Designing an antibody against a DUF4325 domain

This site posed the problem of burying charge. The target, a DUF4325 domain-containing protein from Lachnospiraceae, offered an acidic loop and neighbouring helices in which carboxylates lay among hydrophobic side chains. Covering such a surface strips water from polar groups, a cost that complementary contacts must repay.

Target sequence: MVNIEIRIDVPDNVSIVAGPGPGRDAYKRNKHVIDIDCMNIISFPAHVNRIIGSFFTGFFEELRKNMTPGEIKEHFAFEESMQCYESAMQAFNKYIADNE

Starting antibody Fv: VH: QVQLQHSGGGLEQPGGSLRISCAASGFTYKYYRNSWVRQAPGKGLQWVSTISEESGNPHYADSVRGRFTVSRDTSKNMVYLQMNSLRVEDTALYYCVKIHPGFQFWGQGTLVTVSS VL: DIQMTQSPATLSVSPGETVTLSCRASQSVGYHLAWYRHKAGQAPMILVSGANNLASGAPARFSGSGYGTEFTLTITSLQSEDFAVYYCLQKDNFTRTFGQGTKVEVK

Predicted starting complex, target first:
Amino acid sequence: MVNIEIRIDVPDNVSIVAGPGPGRDAYKRNKHVIDIDCMNIISFPAHVNRIIGSFFTGFFEELRKNMTPGEIKEHFAFEESMQCYESAMQAFNKYIADNE
Amino acid sequence: QVQLQHSGGGLEQPGGSLRISCAASGFTYKYYRNSWVRQAPGKGLQWVSTISEESGNPHYADSVRGRFTVSRDTSKNMVYLQMNSLRVEDTALYYCVKIHPGFQFWGQGTLVTVSS
Amino acid sequence: DIQMTQSPATLSVSPGETVTLSCRASQSVGYHLAWYRHKAGQAPMILVSGANNLASGAPARFSGSGYGTEFTLTITSLQSEDFAVYYCLQKDNFTRTFGQGTKVEVK
């Protein structure tokens, strides 16, 4: 209830979310909601099965200009009930580790 | 328990310089931002500057950019505001604020008076 | 810097009333809007962040709404501690701007 919800739009025919381009586009669509003073809870639609780390490269590209990987990890989490939760967590944790 | 202790306020002349500081105790978070917010007598709140503790990345309000410098010393858990080229309109109570996701902590403020 | 204008400047009301305060931004700030209550002799207290998210520790009688350039704070069943000055704060990008404040005083 105190957290900020970030719902990622994904076309109905896309079940694997990848690439810095789609990541940058998702950030642009959500930057008006993302709040660096709050915990931001990211969710993907039920039809998404897998998240590839390159998505986060694009999604966080703009924020990384003023935030470290550790700050991003502290300010973002994932909706635990979503279908792709484990895939998103694995991709995100790898993204954070690779950019330390 | 988190406590923010201000120091360094006082009286200065226009054109002069002053440094104010804020010390934290009981603050266990690693990734947060530090803000300075001021209130002139009889006026509302005004944001002055913010600095990221981790990156040291600063931002300033237009009214102070070029005159004020925010900095931090992570080893001492201190945040500073160096105020140069002071003007009468800089007279205010200056609050230090620590911002972590979902939480904010405010100090009691320190008074800076700029007058001839 | 983005300009923030609050209305009314002063509001005279009785305890138990429901009031709505307004805040307008000079350009869109998305949902990047917070509300603060500032009682004399105390540090400001955050009430709402992200335009409509009640802050931890803020009383449930406070609620925020709005998007873009128009925002409101509603206080239901006003209590004695609610006679104070209220500020909106835009936090779009990495800069911040407070509104000039709305004073809520006892009638």

All structures and binding changes came from a model's prediction of each interface, and none was measured. HC and LC mark the antibody's heavy and light chains; residues without either label belong to the target. Numbering runs sequentially along each chain. Each mutant was built on and compared with the best design so far, called the reference, which began as the starting antibody.

1. LC Arg96Ile gave what was predicted to be a far poorer binder than the reference. The arginine, in CDR-L3, had formed a salt bridge with Asp37, and the mutant could not be placed reliably on the target. Isoleucine is short and uncharged, so the likely cause was the loss of a partner for that carboxylate.

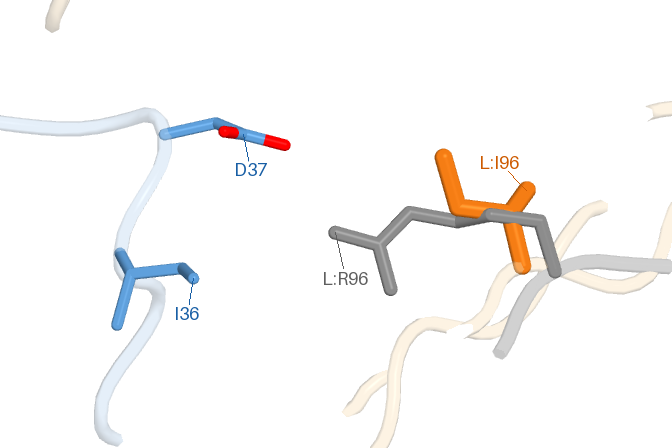
LC Arg96Ile beside Ile36 and Asp37, with the old side chain gray, the new one orange and target residues blue. Dashes in these pictures mark polar contacts in a single prediction; a bond that most other predictions lack is treated as absent in the text.

2. With the reference as the baseline, LC Gly30Arg with LC Ser49Lys sharply lowered predicted affinity. The CDR-L1 glycine had only grazed His32, while the framework serine had hydrogen-bonded to Asp35. No dependable complex emerged. Positive charge might seem suited to an acidic site, but either long side chain could have caused crowding.

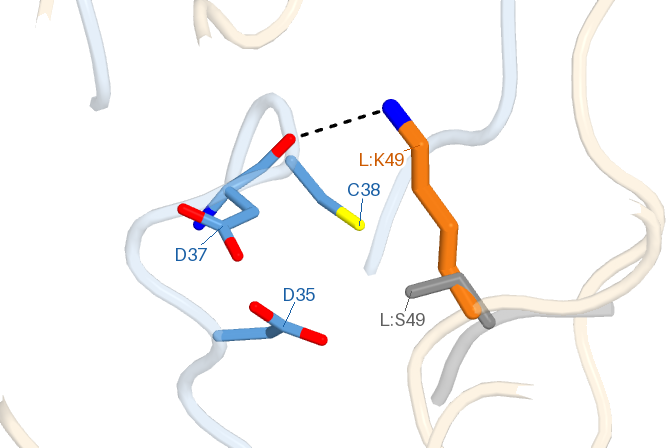
LC Ser49Lys with Asp35, Asp37 and Cys38.

3. Following HC Arg33Leu, predicted binding was essentially unaltered. This CDR-H1 arginine had packed against Ile36, hydrogen-bonded to its backbone and paired with Asp37. Leucine kept only the packing, while HC Pro101 gained contact with Met39. Hydrophobic contact apparently sufficed here, perhaps because other basic residues still served Asp37. The mutation was not kept.

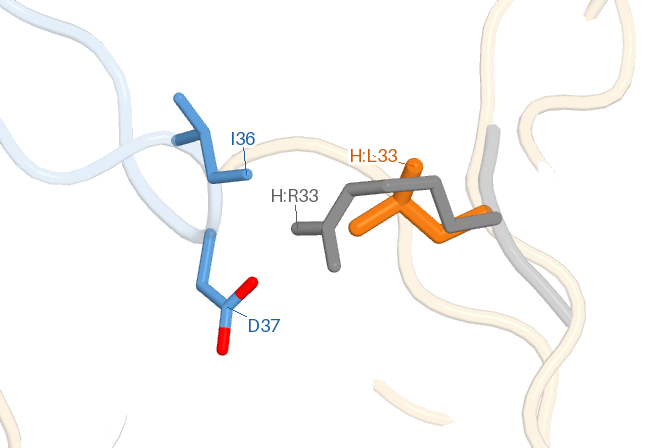
HC Arg33Leu with Ile36 and Asp37.

4. HC Ser55Gly and LC Tyr31Pro, when placed in the reference, shifted predicted binding very unfavorably. The CDR-H2 serine had lain at the fringe of Asn66, Thr68 and Glu71. The CDR-L1 tyrosine had packed against His32 and Val33 and shared a backbone hydrogen bond with His32. The mutant's position was uncertain. Proline lacks both an aromatic ring and an amide hydrogen, making it a plausible culprit, though glycine could also have contributed.

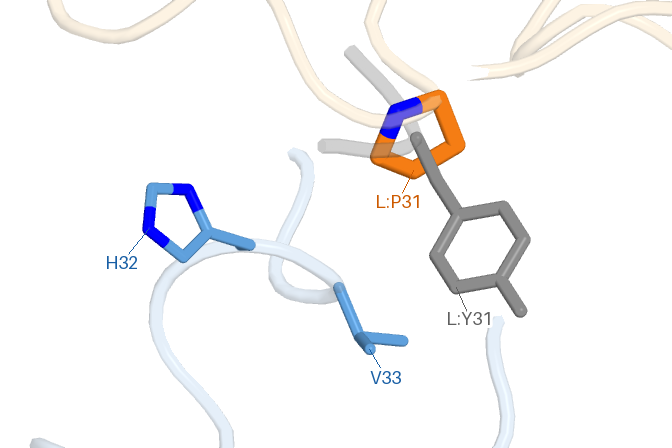
LC Tyr31Pro with His32 and Val33.

5. The predicted outcome for HC Arg33Lys with HC Ser55Gly was a large loss against the reference. Lysine kept the charge that had paired with Asp37, yet no convincing binding geometry remained. Since leucine had been tolerated at HC position 33, suspicion fell partly on the glycine, which may have loosened CDR-H2. Neither mutation was tested alone.

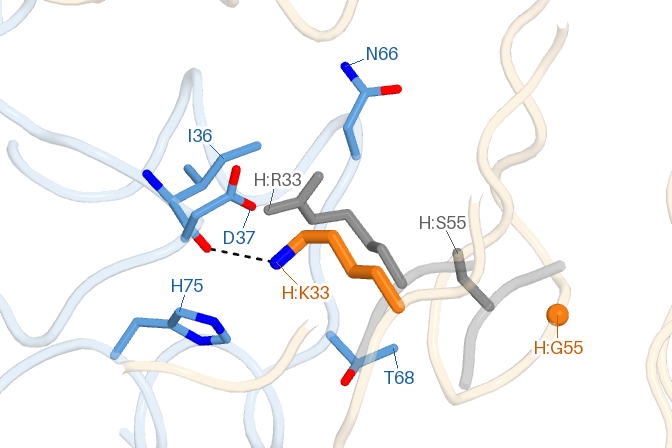
HC Arg33Lys and HC Ser55Gly with Ile36, Asp37, Asn66, Thr68 and His75.

6. With HC Tyr31Asp and HC Pro101Trp in place, the antibody was expected to bind much worse. The CDR-H1 tyrosine had rested on Gly70, Glu71 and Glu74, and the CDR-H3 proline on Cys38 and His75. The model found no trustworthy arrangement. Aspartate could have repelled the glutamates, or tryptophan could have overfilled the proline's space.

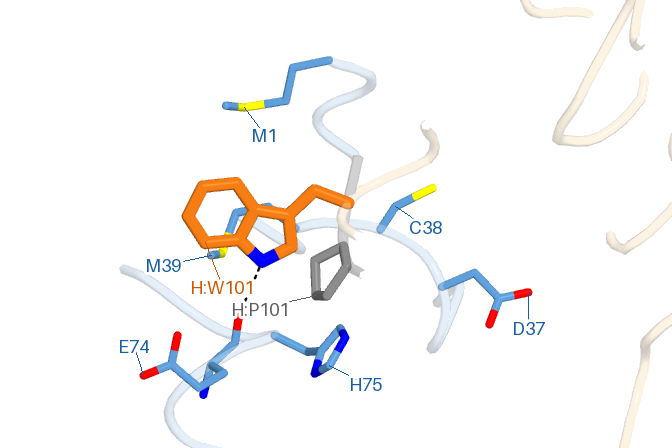
HC Pro101Trp with Asp37, Cys38, Met39, Glu74 and His75.

7. HC Ser55Tyr with LC Gly50Arg made a poorer predicted binder than the reference. Both original residues had made only marginal contact, the serine near Asn66, Thr68 and Glu71, and the CDR-L2 glycine near Asp35. The mutant had no well-defined placement. Both mutations added bulk, suggesting that at least one position had less room than its sparse contacts implied.

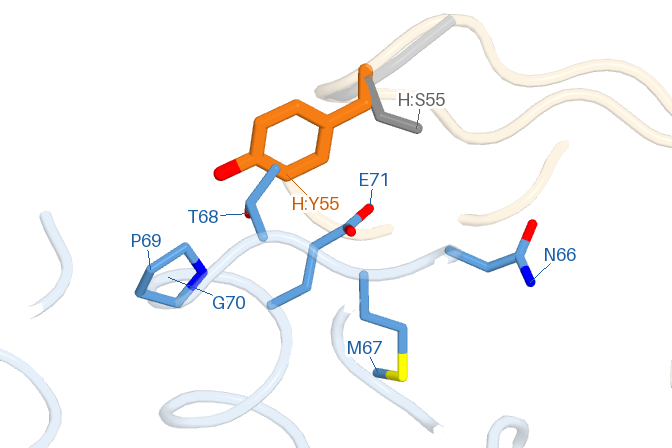
HC Ser55Tyr laid onto the earlier design's pose, with the target stretch from Asn66 to Glu71.

8. Relative to the reference, LC Tyr31Trp lowered predicted affinity. Tryptophan preserved the backbone hydrogen bond with His32 and the packing against Val33, but no longer packed against His32. Across the interface, HC Asn57 lost its hydrogen bond to Asn66. The larger ring may have fitted this loop less well and nudged the whole antibody.

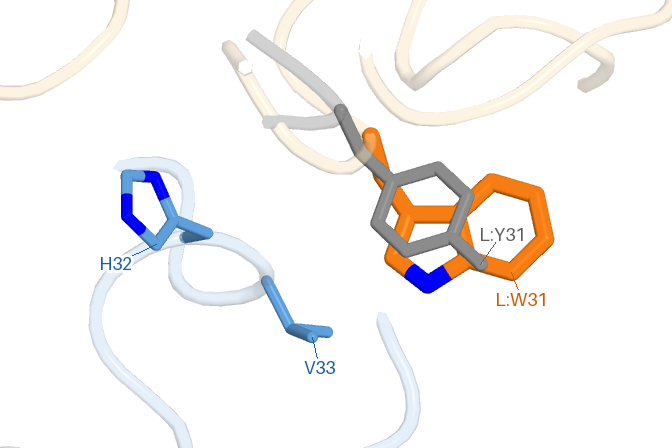
LC Tyr31Trp with His32 and Val33.

9. Following HC Ser52Arg and HC Ser55Met, predicted binding was greatly reduced. In CDR-H2, HC Ser52 had hydrogen-bonded to Glu71, with HC Ser55 at the edge of the same patch. Arginine could in principle have paired with that glutamate, but no credible complex formed in the model. Long side chains may have been hard to fit where a small hydroxyl already reached.

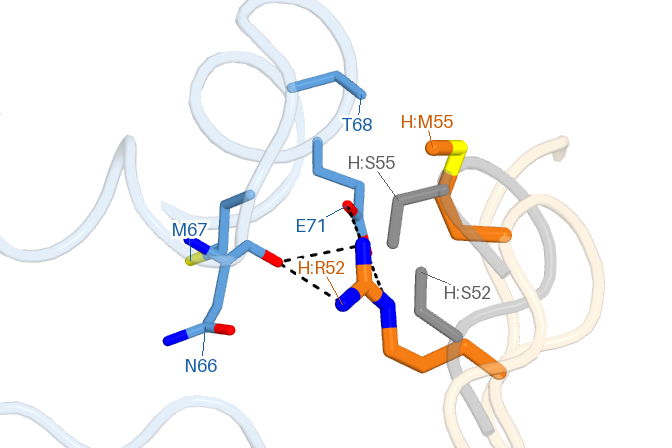
HC Ser52Arg and HC Ser55Met with Asn66, Met67, Thr68 and Glu71.

10. LC Phe94Tyr, when placed in the reference, shifted predicted binding favorably. The CDR-L3 ring packed against Ile36 and Asn66 both before and after. Elsewhere, HC Tyr32 settled against Glu71, Glu74 and His75, while HC Tyr31 left Gly70 and Glu74 and HC Pro101 left Cys38. The hydroxyl made no evident hydrogen bond, so the gain may have come from this reseating. The mutant became the reference.

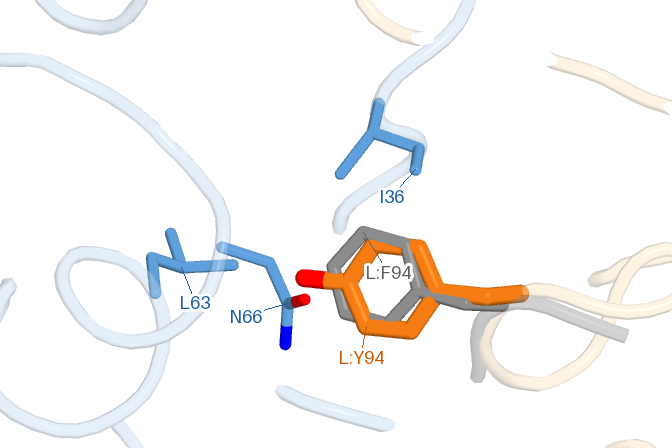
LC Phe94Tyr with Ile36, Leu63 and Asn66.

11. For HC Arg33Val with LC His32Glu, the predicted outcome against the new reference was a heavy loss. The arginine now reached Glu71 and His75 as well as Ile36 and Asp37. The CDR-L1 histidine had packed against the target's His32 and hydrogen-bonded to the backbone of Lys31, His32 and Ile34. The mutant could not be positioned with confidence. Valine may have been too short, or glutamate unwelcome near backbone carbonyls and Asp35.

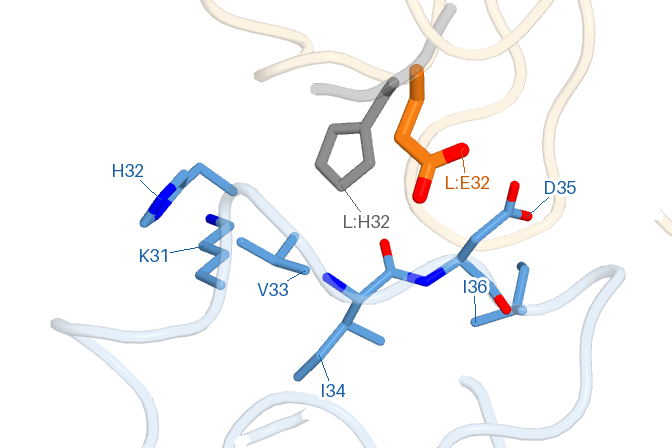
LC His32Glu with the target loop from Lys31 to Ile36.

12. Carrying HC Phe103Met and LC Lys91Gln, the antibody was expected to bind far worse. The CDR-H3 phenylalanine had packed against Met1, and the CDR-L3 lysine had formed salt bridges with Asp35 and Asp37. No reliable complex remained. Neutralizing the lysine was the more obvious explanation, although the lost ring could not be excluded.

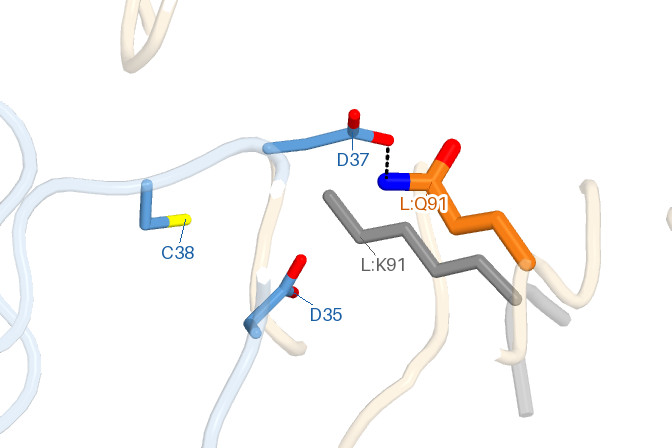
LC Lys91Gln with Asp35, Asp37 and Cys38.

13. HC Asn57Ile with LC His32Leu gave a better predicted binder than the reference. In CDR-H2, isoleucine packed against Asn66 in place of a hydrogen bond, which HC His59 now supplied. Leucine gave up the histidine's backbone hydrogen bonds and packed against His32 and Asp35. LC Asp92 gained a hydrogen bond to His32, while LC Tyr31 and LC Tyr67 stopped packing against it and LC Ser56 lost its hydrogen bond to the Met1 backbone. Nonpolar packing, with neighbours taking over polar duties, plausibly explained the gain, but neither mutation could be credited alone. Both entered the reference.

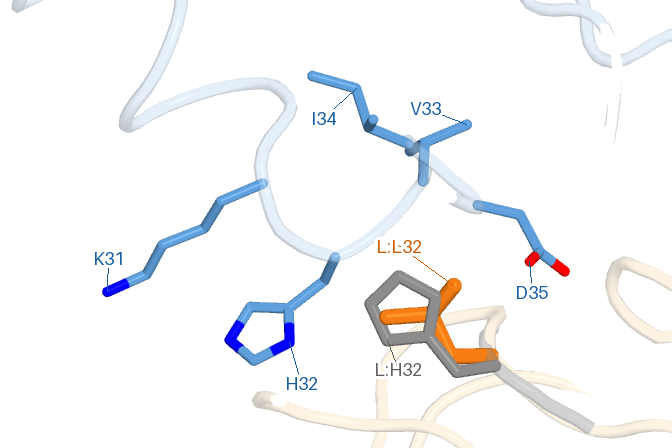
LC His32Leu with the target loop from Lys31 to Asp35.

14. Against this baseline, HC Ile99Leu kept predicted affinity about level. The CDR-H3 isoleucine had packed against Asp37, whereas leucine scarcely reached it. Close contact there seemed dispensable, at least with an equally hydrophobic replacement. The reference stayed unchanged.

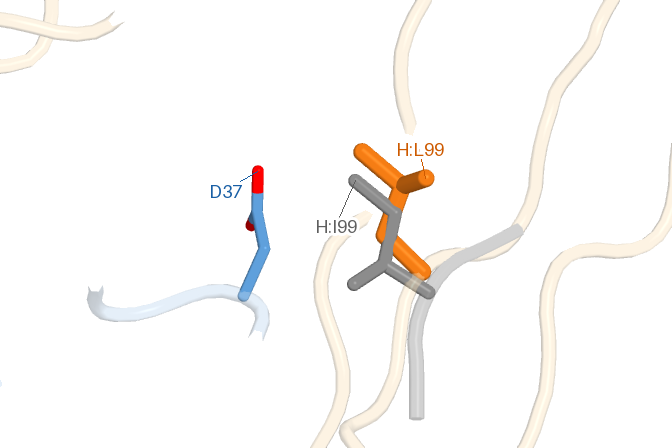
HC Ile99Leu with Asp37.

15. Following HC Arg33Gly and LC Gly30Ala, predicted binding was strongly reduced. Glycine removed the side chain that had engaged Ile36, Asp37, Glu71 and His75, while alanine added a methyl at the margin of His32. The resulting placement was unreliable. Given the earlier tolerance of leucine, lost bulk at HC position 33 was a reasonable suspect, but the alanine might also have strained its loop.

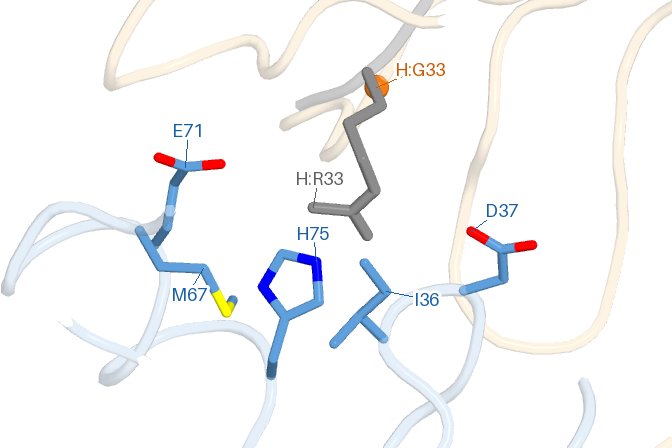
HC Arg33Gly laid onto the earlier design's pose, with Ile36, Asp37, Met67, Glu71 and His75.

16. LC Val29Asn, when placed in the reference, left predicted binding about where it was. Either residue at this CDR-L1 position merely brushed His32. LC Ser56 regained its hydrogen bond to the Met1 backbone and LC Lys91 packed against Asp35, while LC Asp92 lost its bond to His32. These changes may have balanced out, and the mutation was not kept.

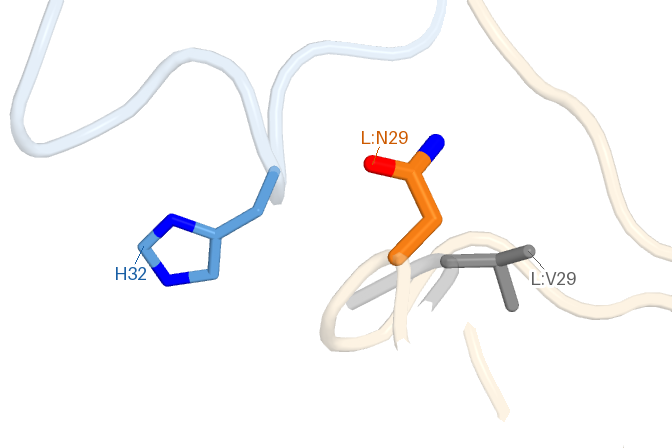
LC Val29Asn with His32.

17. The predicted outcome for HC Ile99Thr was a large loss against the reference. Threonine still packed against Asp37. The hydrogen bond from LC Asp92 to His32 disappeared, but mutant 16 had lost it without penalty, so the contacts did not explain the result. Since leucine was tolerated, this position may have needed hydrophobic bulk to support CDR-H3.

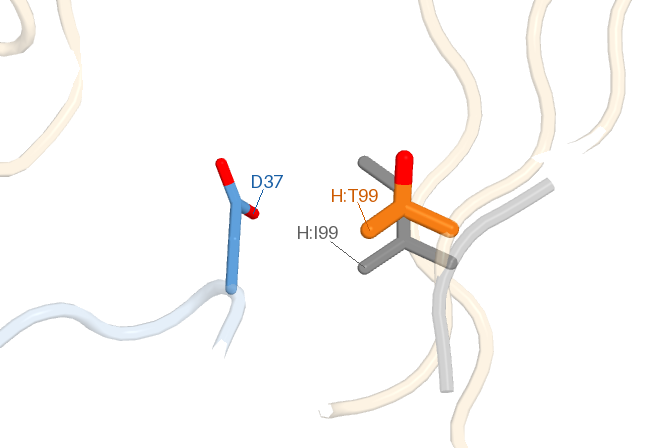
HC Ile99Thr with Asp37.

The best design was mutant 13, carrying LC Phe94Tyr, HC Asn57Ile and LC His32Leu. It was predicted to bind far better than the starting antibody, and its interface was modelled with confidence.

Final sequence: VH: QVQLQHSGGGLEQPGGSLRISCAASGFTYKYYRNSWVRQAPGKGLQWVSTISEESGIPHYADSVRGRFTVSRDTSKNMVYLQMNSLRVEDTALYYCVKIHPGFQFWGQGTLVTVSS VL: DIQMTQSPATLSVSPGETVTLSCRASQSVGYLLAWYRHKAGQAPMILVSGANNLASGAPARFSGSGYGTEFTLTITSLQSEDFAVYYCLQKDNYTRTFGQGTKVEVK

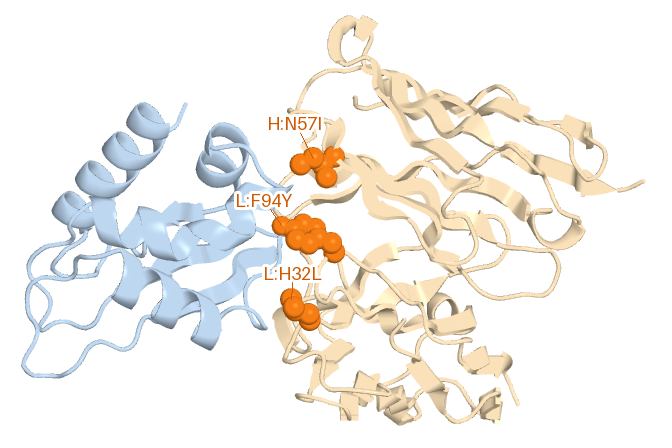
The final complex, with the target pale blue, the antibody pale orange and the side chains that differ from the start as orange spheres.

The predictions favored positive charge at the acidic loop, with LC Arg96 against Asp37 and LC Lys91 against Asp35 and Asp37; only the arginine was tested alone. Around that centre they favored tyrosine at LC position 94 against Ile36 and Asn66, tyrosine over tryptophan at LC position 31, and a bulky aliphatic residue at HC position 99. HC position 33 accepted arginine or, in the starting design, leucine. Isoleucine at HC position 57 and leucine at LC position 32 were favored as a pair. The final model also held the helix bearing Glu71, Glu74 and His75 through HC Tyr32, HC Arg33, HC Ser52 and HC Pro101, while HC Gly102 made backbone hydrogen bonds with Met1, Val2 and Asp37.

The predictions disfavored removing the CDR-L3 positive charges or placing a small polar residue at HC position 99. On the weaker evidence of paired mutations, they also argued against replacing the small residues at HC positions 52 and 55 and LC positions 30, 49 and 50, shortening HC position 33 to valine or glycine, and adding carboxylates near the target's own.